The site on this ABM domain-containing protein from Planctomycetota poses a mixed chemical problem: hydrophobic helix residues lie beside strands carrying both acidic and basic side chains. A binder, here a nanobody, has to cover greasy surface while making up for any water it strips from polar groups. Every structure and binding effect below is computed, and none has been measured.

Target: MSVLSVFHIEVHPEQEKAFVADVLATFPIAQKQKGLKGAKAYVPVGEKYKYLLITEWESEKDIKNWMENPDHKKVIAKAGKYVKDHCIKRYSPK

Starting nanobody: QVQLQESGGGLVQPGGSLRLSCAASGTVFGLLKMGWYRQAPGKERELVASITRYGRTKYAESVEGRFTISRDNVKNTLYLQMNSLKPEDTAMYYCRDEFYESWGQGTQVTVSS

Folding the sequences together gives this model.
């Protein structure tokens, strides 16, 4: 069952440039990950320091494997410096 | 993956207090927001309180003013101080990491006279 992961992120203003650089570096790694169907990033219209990352996966297990990917974990290790708050929601096709 | 273990539950009289703890281990550097949830028999699991790594908190209306969430980012431990306990607070209490979406096994809190 495919799964859409919707990740809302608020970042500290002083860390935004470092956050964006690390997200950009992560996209090529994600494209190699088994089960990734798509990835897109958005920003809210008229708001700063907030991001919407949308990924689609073949299964929830593929998301779990992505979270354990060593290159991804290196980026996650920095998330405590960037992320002021977040919310994750998952969706399945109707 | 992160592993979560709750402790501190028990039997307490109305008006009493308990302090819950949740120890995190494994991949702890991604613990960006953590929460306490509870589930009473026959009810859905509900958010009680959450706290970000930098201390932004949120509380359910039913516990605001009585419960206090806190965390120790050095020990990777989440706490819930529960004061002025009521029979309605009786539930299994679960720790959750909101980034990894991992749950603890739960600790029972029973408030009865």

Numbering runs sequentially along each chain, with no antibody scheme. Each mutant is compared with the parent, meaning the best design so far.

The first edit is F29G in CDR1, where the phenylalanine has no consistent contact with the target. With F29G introduced, predicted affinity rises sharply, and this mutant becomes the parent. G29 only grazes target I76, A77, A79 and G80, but the nanobody shifts: its V28 now rests on target A77, and its E98 and F99 gain backbone hydrogen bonds to target H86. Removing the ring, or freeing the backbone, probably lets the loops settle against the site.

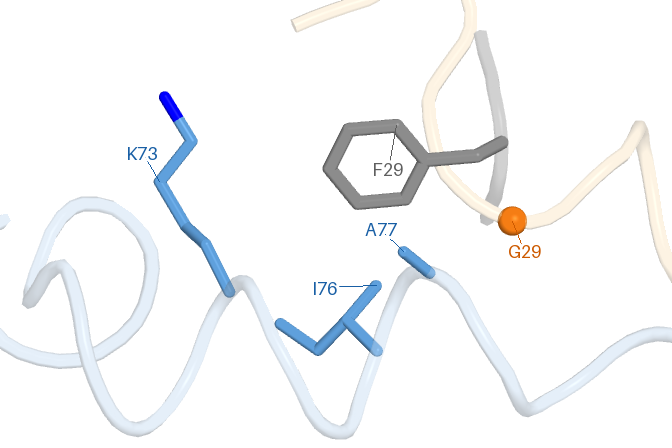
F29G near target K73, I76 and A77, with the old side chain gray, the new residue orange and target residues blue. Only one of the repeated predictions is pictured each time, with dashes for its possible hydrogen bonds; a bond that most other predictions lack is treated as absent in the text.

Y54R changes a CDR2 tyrosine that lies against target H12 and hydrogen-bonds to the backbone of target G80. The predicted effect on binding, judged against the parent, is a large reduction. Arginine packs and hydrogen-bonds with H12 and forms a salt bridge with target E14, but the G80 bond goes, as does packing by binder V28 and R56. The new charge pair apparently cannot repay those losses.

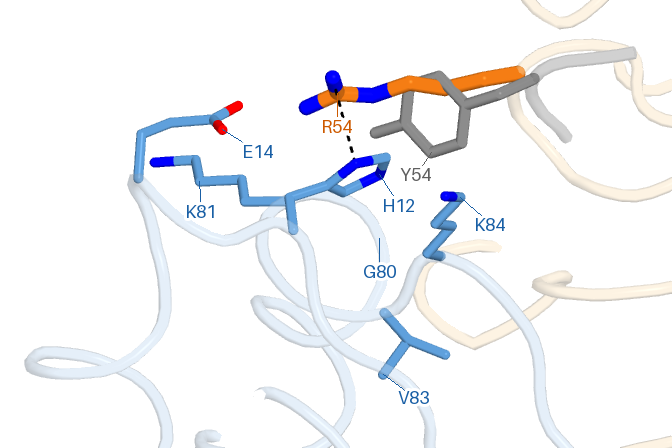
Y54R with target H12, E14 and G80.

In CDR1, K33F replaces a lysine that forms a salt bridge with target D85, packs against target H86 and hydrogen-bonds to its backbone. Compared with the parent, K33F produces much looser predicted binding. The mutant cannot be placed reliably on the target, plausibly because a phenyl ring supplies neither the charge nor the hydrogen-bond donor.

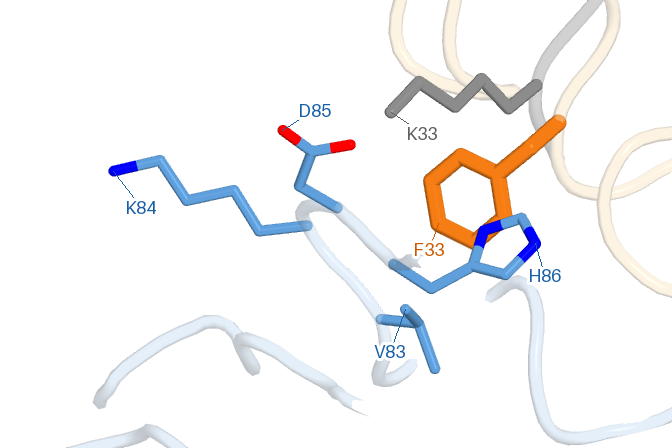
K33F beside target K84, D85 and H86.

Y54F removes only the hydroxyl from the tyrosine that contacts target H12 and G80. With this edit, modelled affinity falls. The ring packs against both residues, but the hydrogen bond to the G80 backbone is gone, which suggests that the hydroxyl itself contributes.

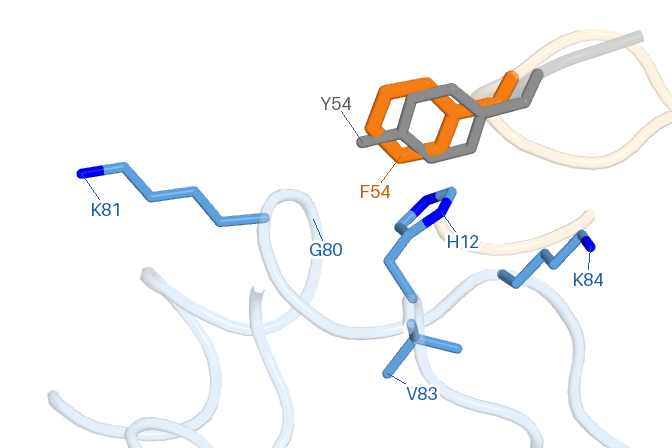
Y54F with target H12, G80 and K81.

Y54T puts a short, branched alcohol in place of the same tyrosine at target H12 and G80. The computed effect is a large reduction in binding. Threonine only brushes target H12 and K84, while binder V28 and R56 lose packing and binder E98 loses its bond to target H86. A hydroxyl seems to be of little use here without the length to deliver it.

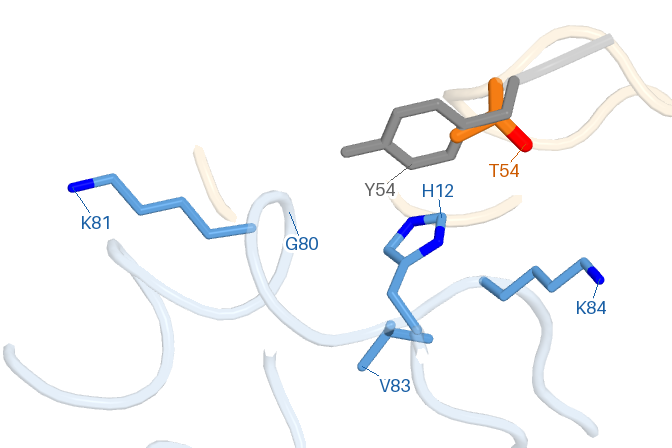
Y54T with target H12, G80 and K84.

Nearby in CDR2, T52V swaps a hydroxyl for a methyl on a residue that sits against target D85. It produces looser predicted binding than the parent. Valine touches more of the target (V83, K84 and D85), but binder V28, L32 and R53 lose their packing against target A77, V83 and G80, respectively. The local gain may come at the expense of the wider fit.

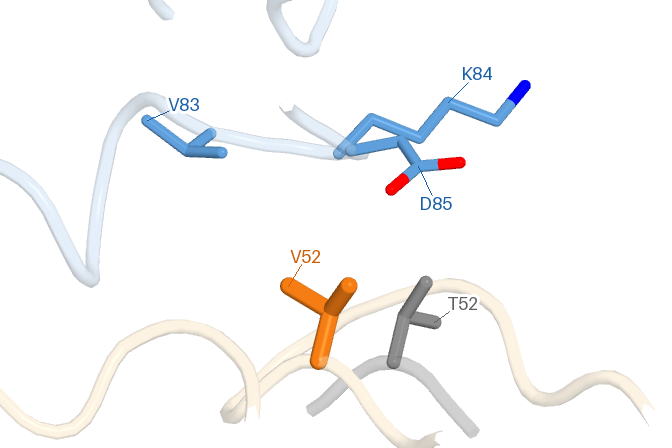
T52V next to target V83, K84 and D85.

Y54Q trades the tyrosine, with its contacts to target H12 and G80, for a flexible amide. With Y54Q introduced, expected affinity drops. Glutamine packs and hydrogen-bonds with H12 but makes no bond to G80. All four replacements lack that bond, a likely shared cost, and the two that suffer less are uncharged and still pack against H12.

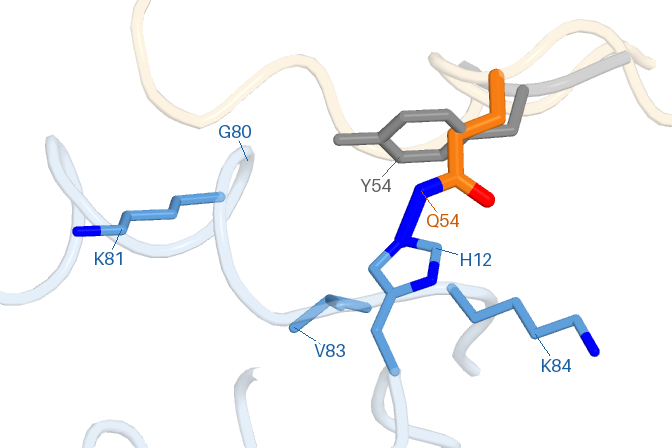
Y54Q with target H12, G80 and V83.

F99I alters a CDR3 residue that nestles among target F7, M67, I76 and H86 and makes a backbone hydrogen bond to H86. The predicted effect on binding is a steep reduction. Isoleucine keeps its packing with F7 and H86 but loses M67, I76 and the hydrogen bond. Hydrophobicity alone looks insufficient, as the smaller, branched side chain does not span strands and helices.

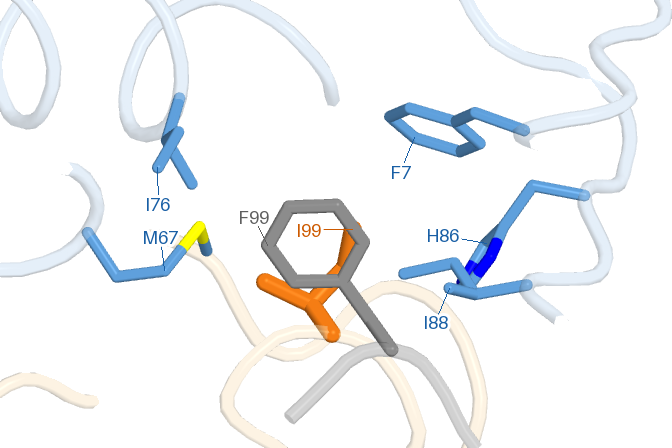
F99I among target F7, M67, I76 and H86.

F99P puts proline at that position, where the ring meets target F7, M67, I76 and H86. Against the parent, it produces far looser computed binding. No dependable bound arrangement emerges. Proline lacks both the aromatic ring and a backbone NH, and it restricts the loop, any of which could be responsible.

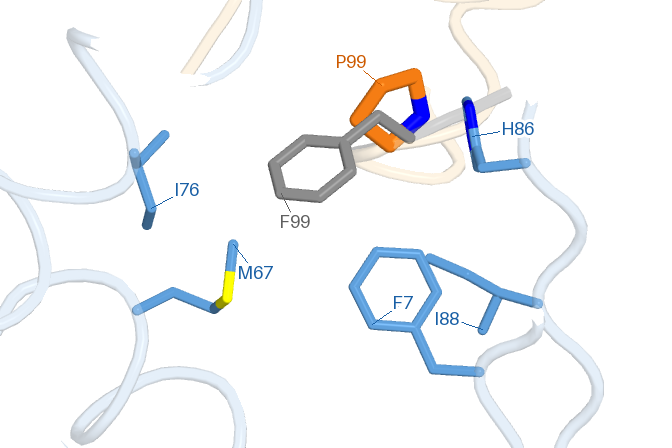
F99P laid onto the parent's pose, with target F7, M67, I76 and H86.

Back in CDR1, L32R replaces a leucine lying against target A79 and V83. With L32R introduced, predicted affinity falls steeply. The nanobody's position becomes uncertain, probably because a long, charged side chain is costly to bury against two nonpolar residues.

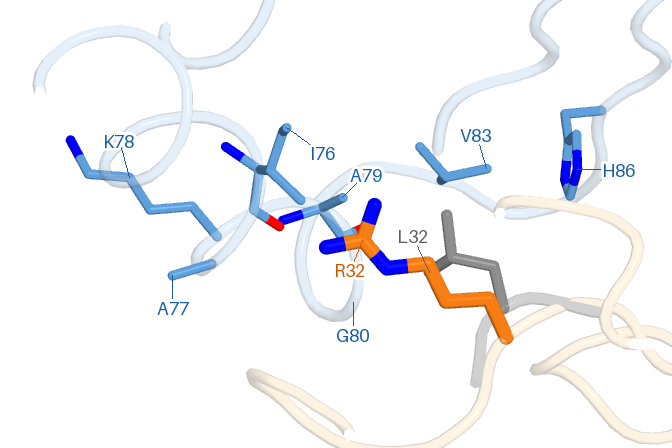
L32R facing target A79, V83 and H86.

E101Q, in CDR3, neutralizes a glutamate that forms a salt bridge with target R90. Its modelled effect on binding is an improvement, and the parent now carries F29G/E101Q. Glutamine gives up the salt bridge, instead packing against target I88 and hydrogen-bonding to its backbone. A neutral amide is easier to strip of water than a carboxylate, which may be why this exchange pays.

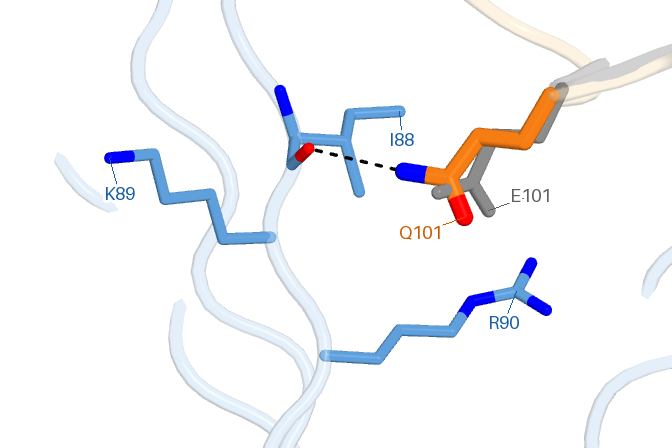
E101Q alongside target I88, K89 and R90.

G29S adds a small side chain where the CDR1 glycine skims target I76, A77 and G80. Compared with the new parent, it produces looser predicted binding. Serine makes only glancing contact with I76 and A77, so the contacts explain little. Since glycine outperforms both serine and phenylalanine, clearance or backbone freedom is probably what counts.

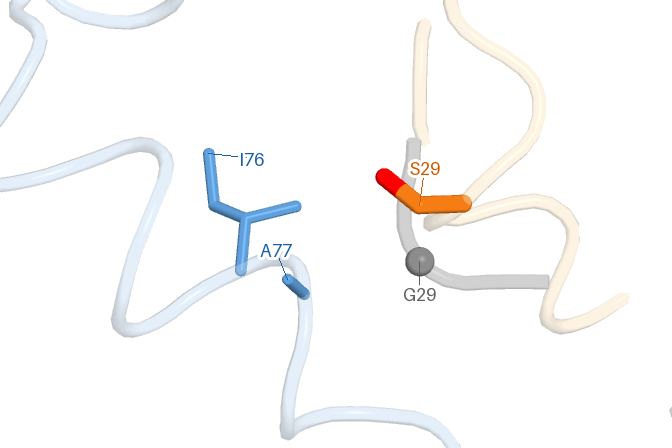
G29S near target I76 and A77.

F99P is now made in the F29G/E101Q parent, where the phenylalanine touches target I88 as well as F7, M67, I76 and H86. With proline introduced, computed affinity falls heavily. Again there is no trustworthy placement, so binder Q101 does not appear to compensate for what proline removes.

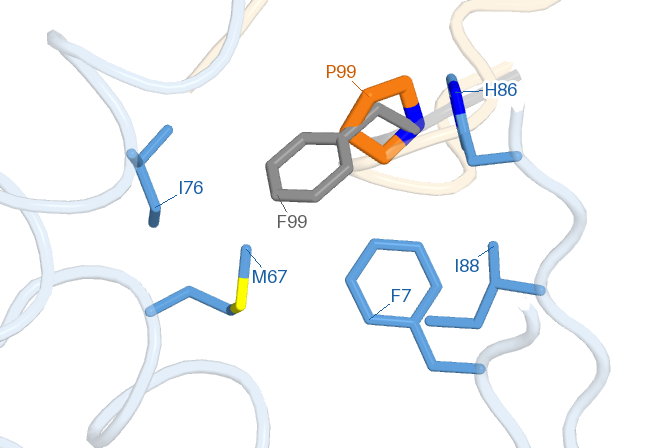
F99P with target F7, M67, I76, H86 and I88.

F99W offers a larger ring to the same five target residues. The effect on predicted binding is a large reduction. Tryptophan keeps target F7 and H86, including the backbone bond, but exchanges M67, I76 and I88 for A79 and V83, while binder L32 loses contact with H86. The bigger ring seems to intrude on the patch that L32 occupies.

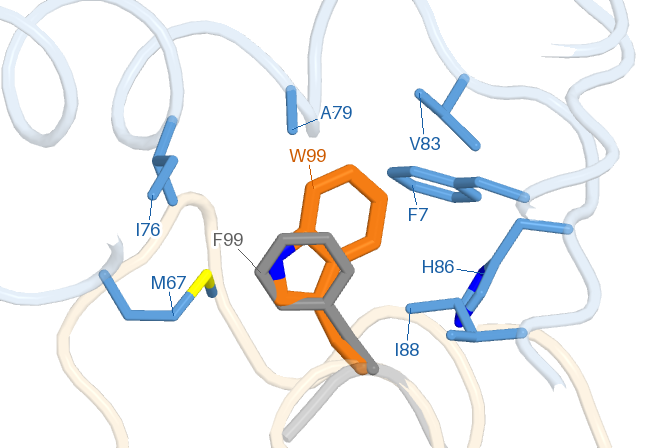
F99W among target F7, M67, I76, A79, V83 and H86.

R56L removes a CDR2 arginine that forms salt bridges with target E10 and D85 and packs against D85, while sitting near the positive charge of target K84. This edit produces looser modelled binding than the parent. Leucine hardly reaches D85, so any relief from repulsion is probably outweighed by the lost salt bridges.

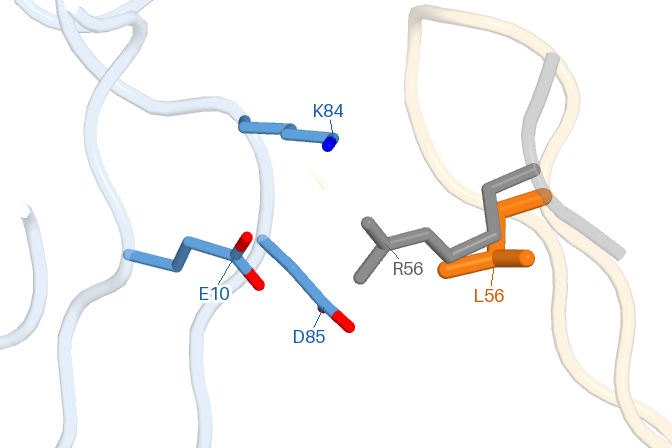
R56L with target E10, K84 and D85.

Y100D replaces a CDR3 tyrosine that leans on target M67. With Y100D introduced, expected affinity drops sharply. Aspartate makes no lasting contact with the target, presumably because a short, charged side chain is a poor partner for methionine.

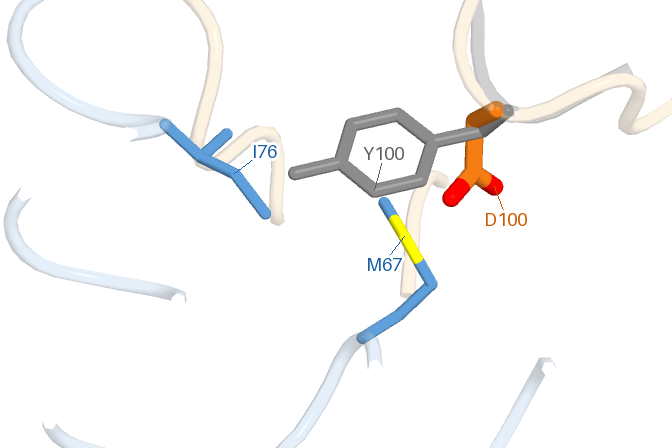
Y100D near target M67 and I76.

The best design overall is F29G/E101Q. It is predicted to bind far better than the starting nanobody, although confidence in its modelled interface is only moderate.

Final nanobody: QVQLQESGGGLVQPGGSLRLSCAASGTVGGLLKMGWYRQAPGKERELVASITRYGRTKYAESVEGRFTISRDNVKNTLYLQMNSLKPEDTAMYYCRDEFYQSWGQGTQVTVSS

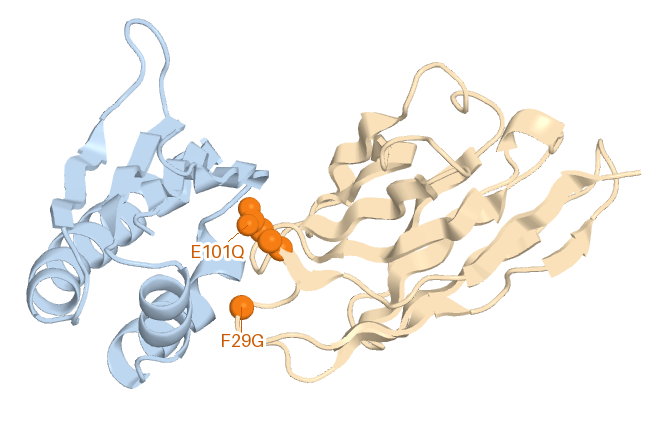
The whole final complex, with the target pale blue, the binder pale orange and the F29G/E101Q positions as orange spheres.

For this target, the predictions favor a hydrophobic center built around binder F99, which spans target F7, M67, I76, H86 and I88. They favor flanking it with leucine at binder position 32, against target A79 and V83, and tyrosine at 100, against target M67. Glycine is preferred at 29, apparently because it lets the rest of the interface seat.

Among the polar contacts, the predictions favor positive charge at binder K33 and R56, facing the acidic patch of target D85 and E10. They also favor side chains that hydrogen-bond to the target's backbone: binder K33 to H86, Y54 to G80 and a neutral Q101 to I88. Threonine is preferred over valine at 52.

The changes predicted to weaken binding, and so worth avoiding, are resizing the ring or placing proline at 99, putting charge in place of the nonpolar contacts at 32 or 100, making 33 or 56 hydrophobic, and giving up the tyrosine at 54, even for a new salt bridge.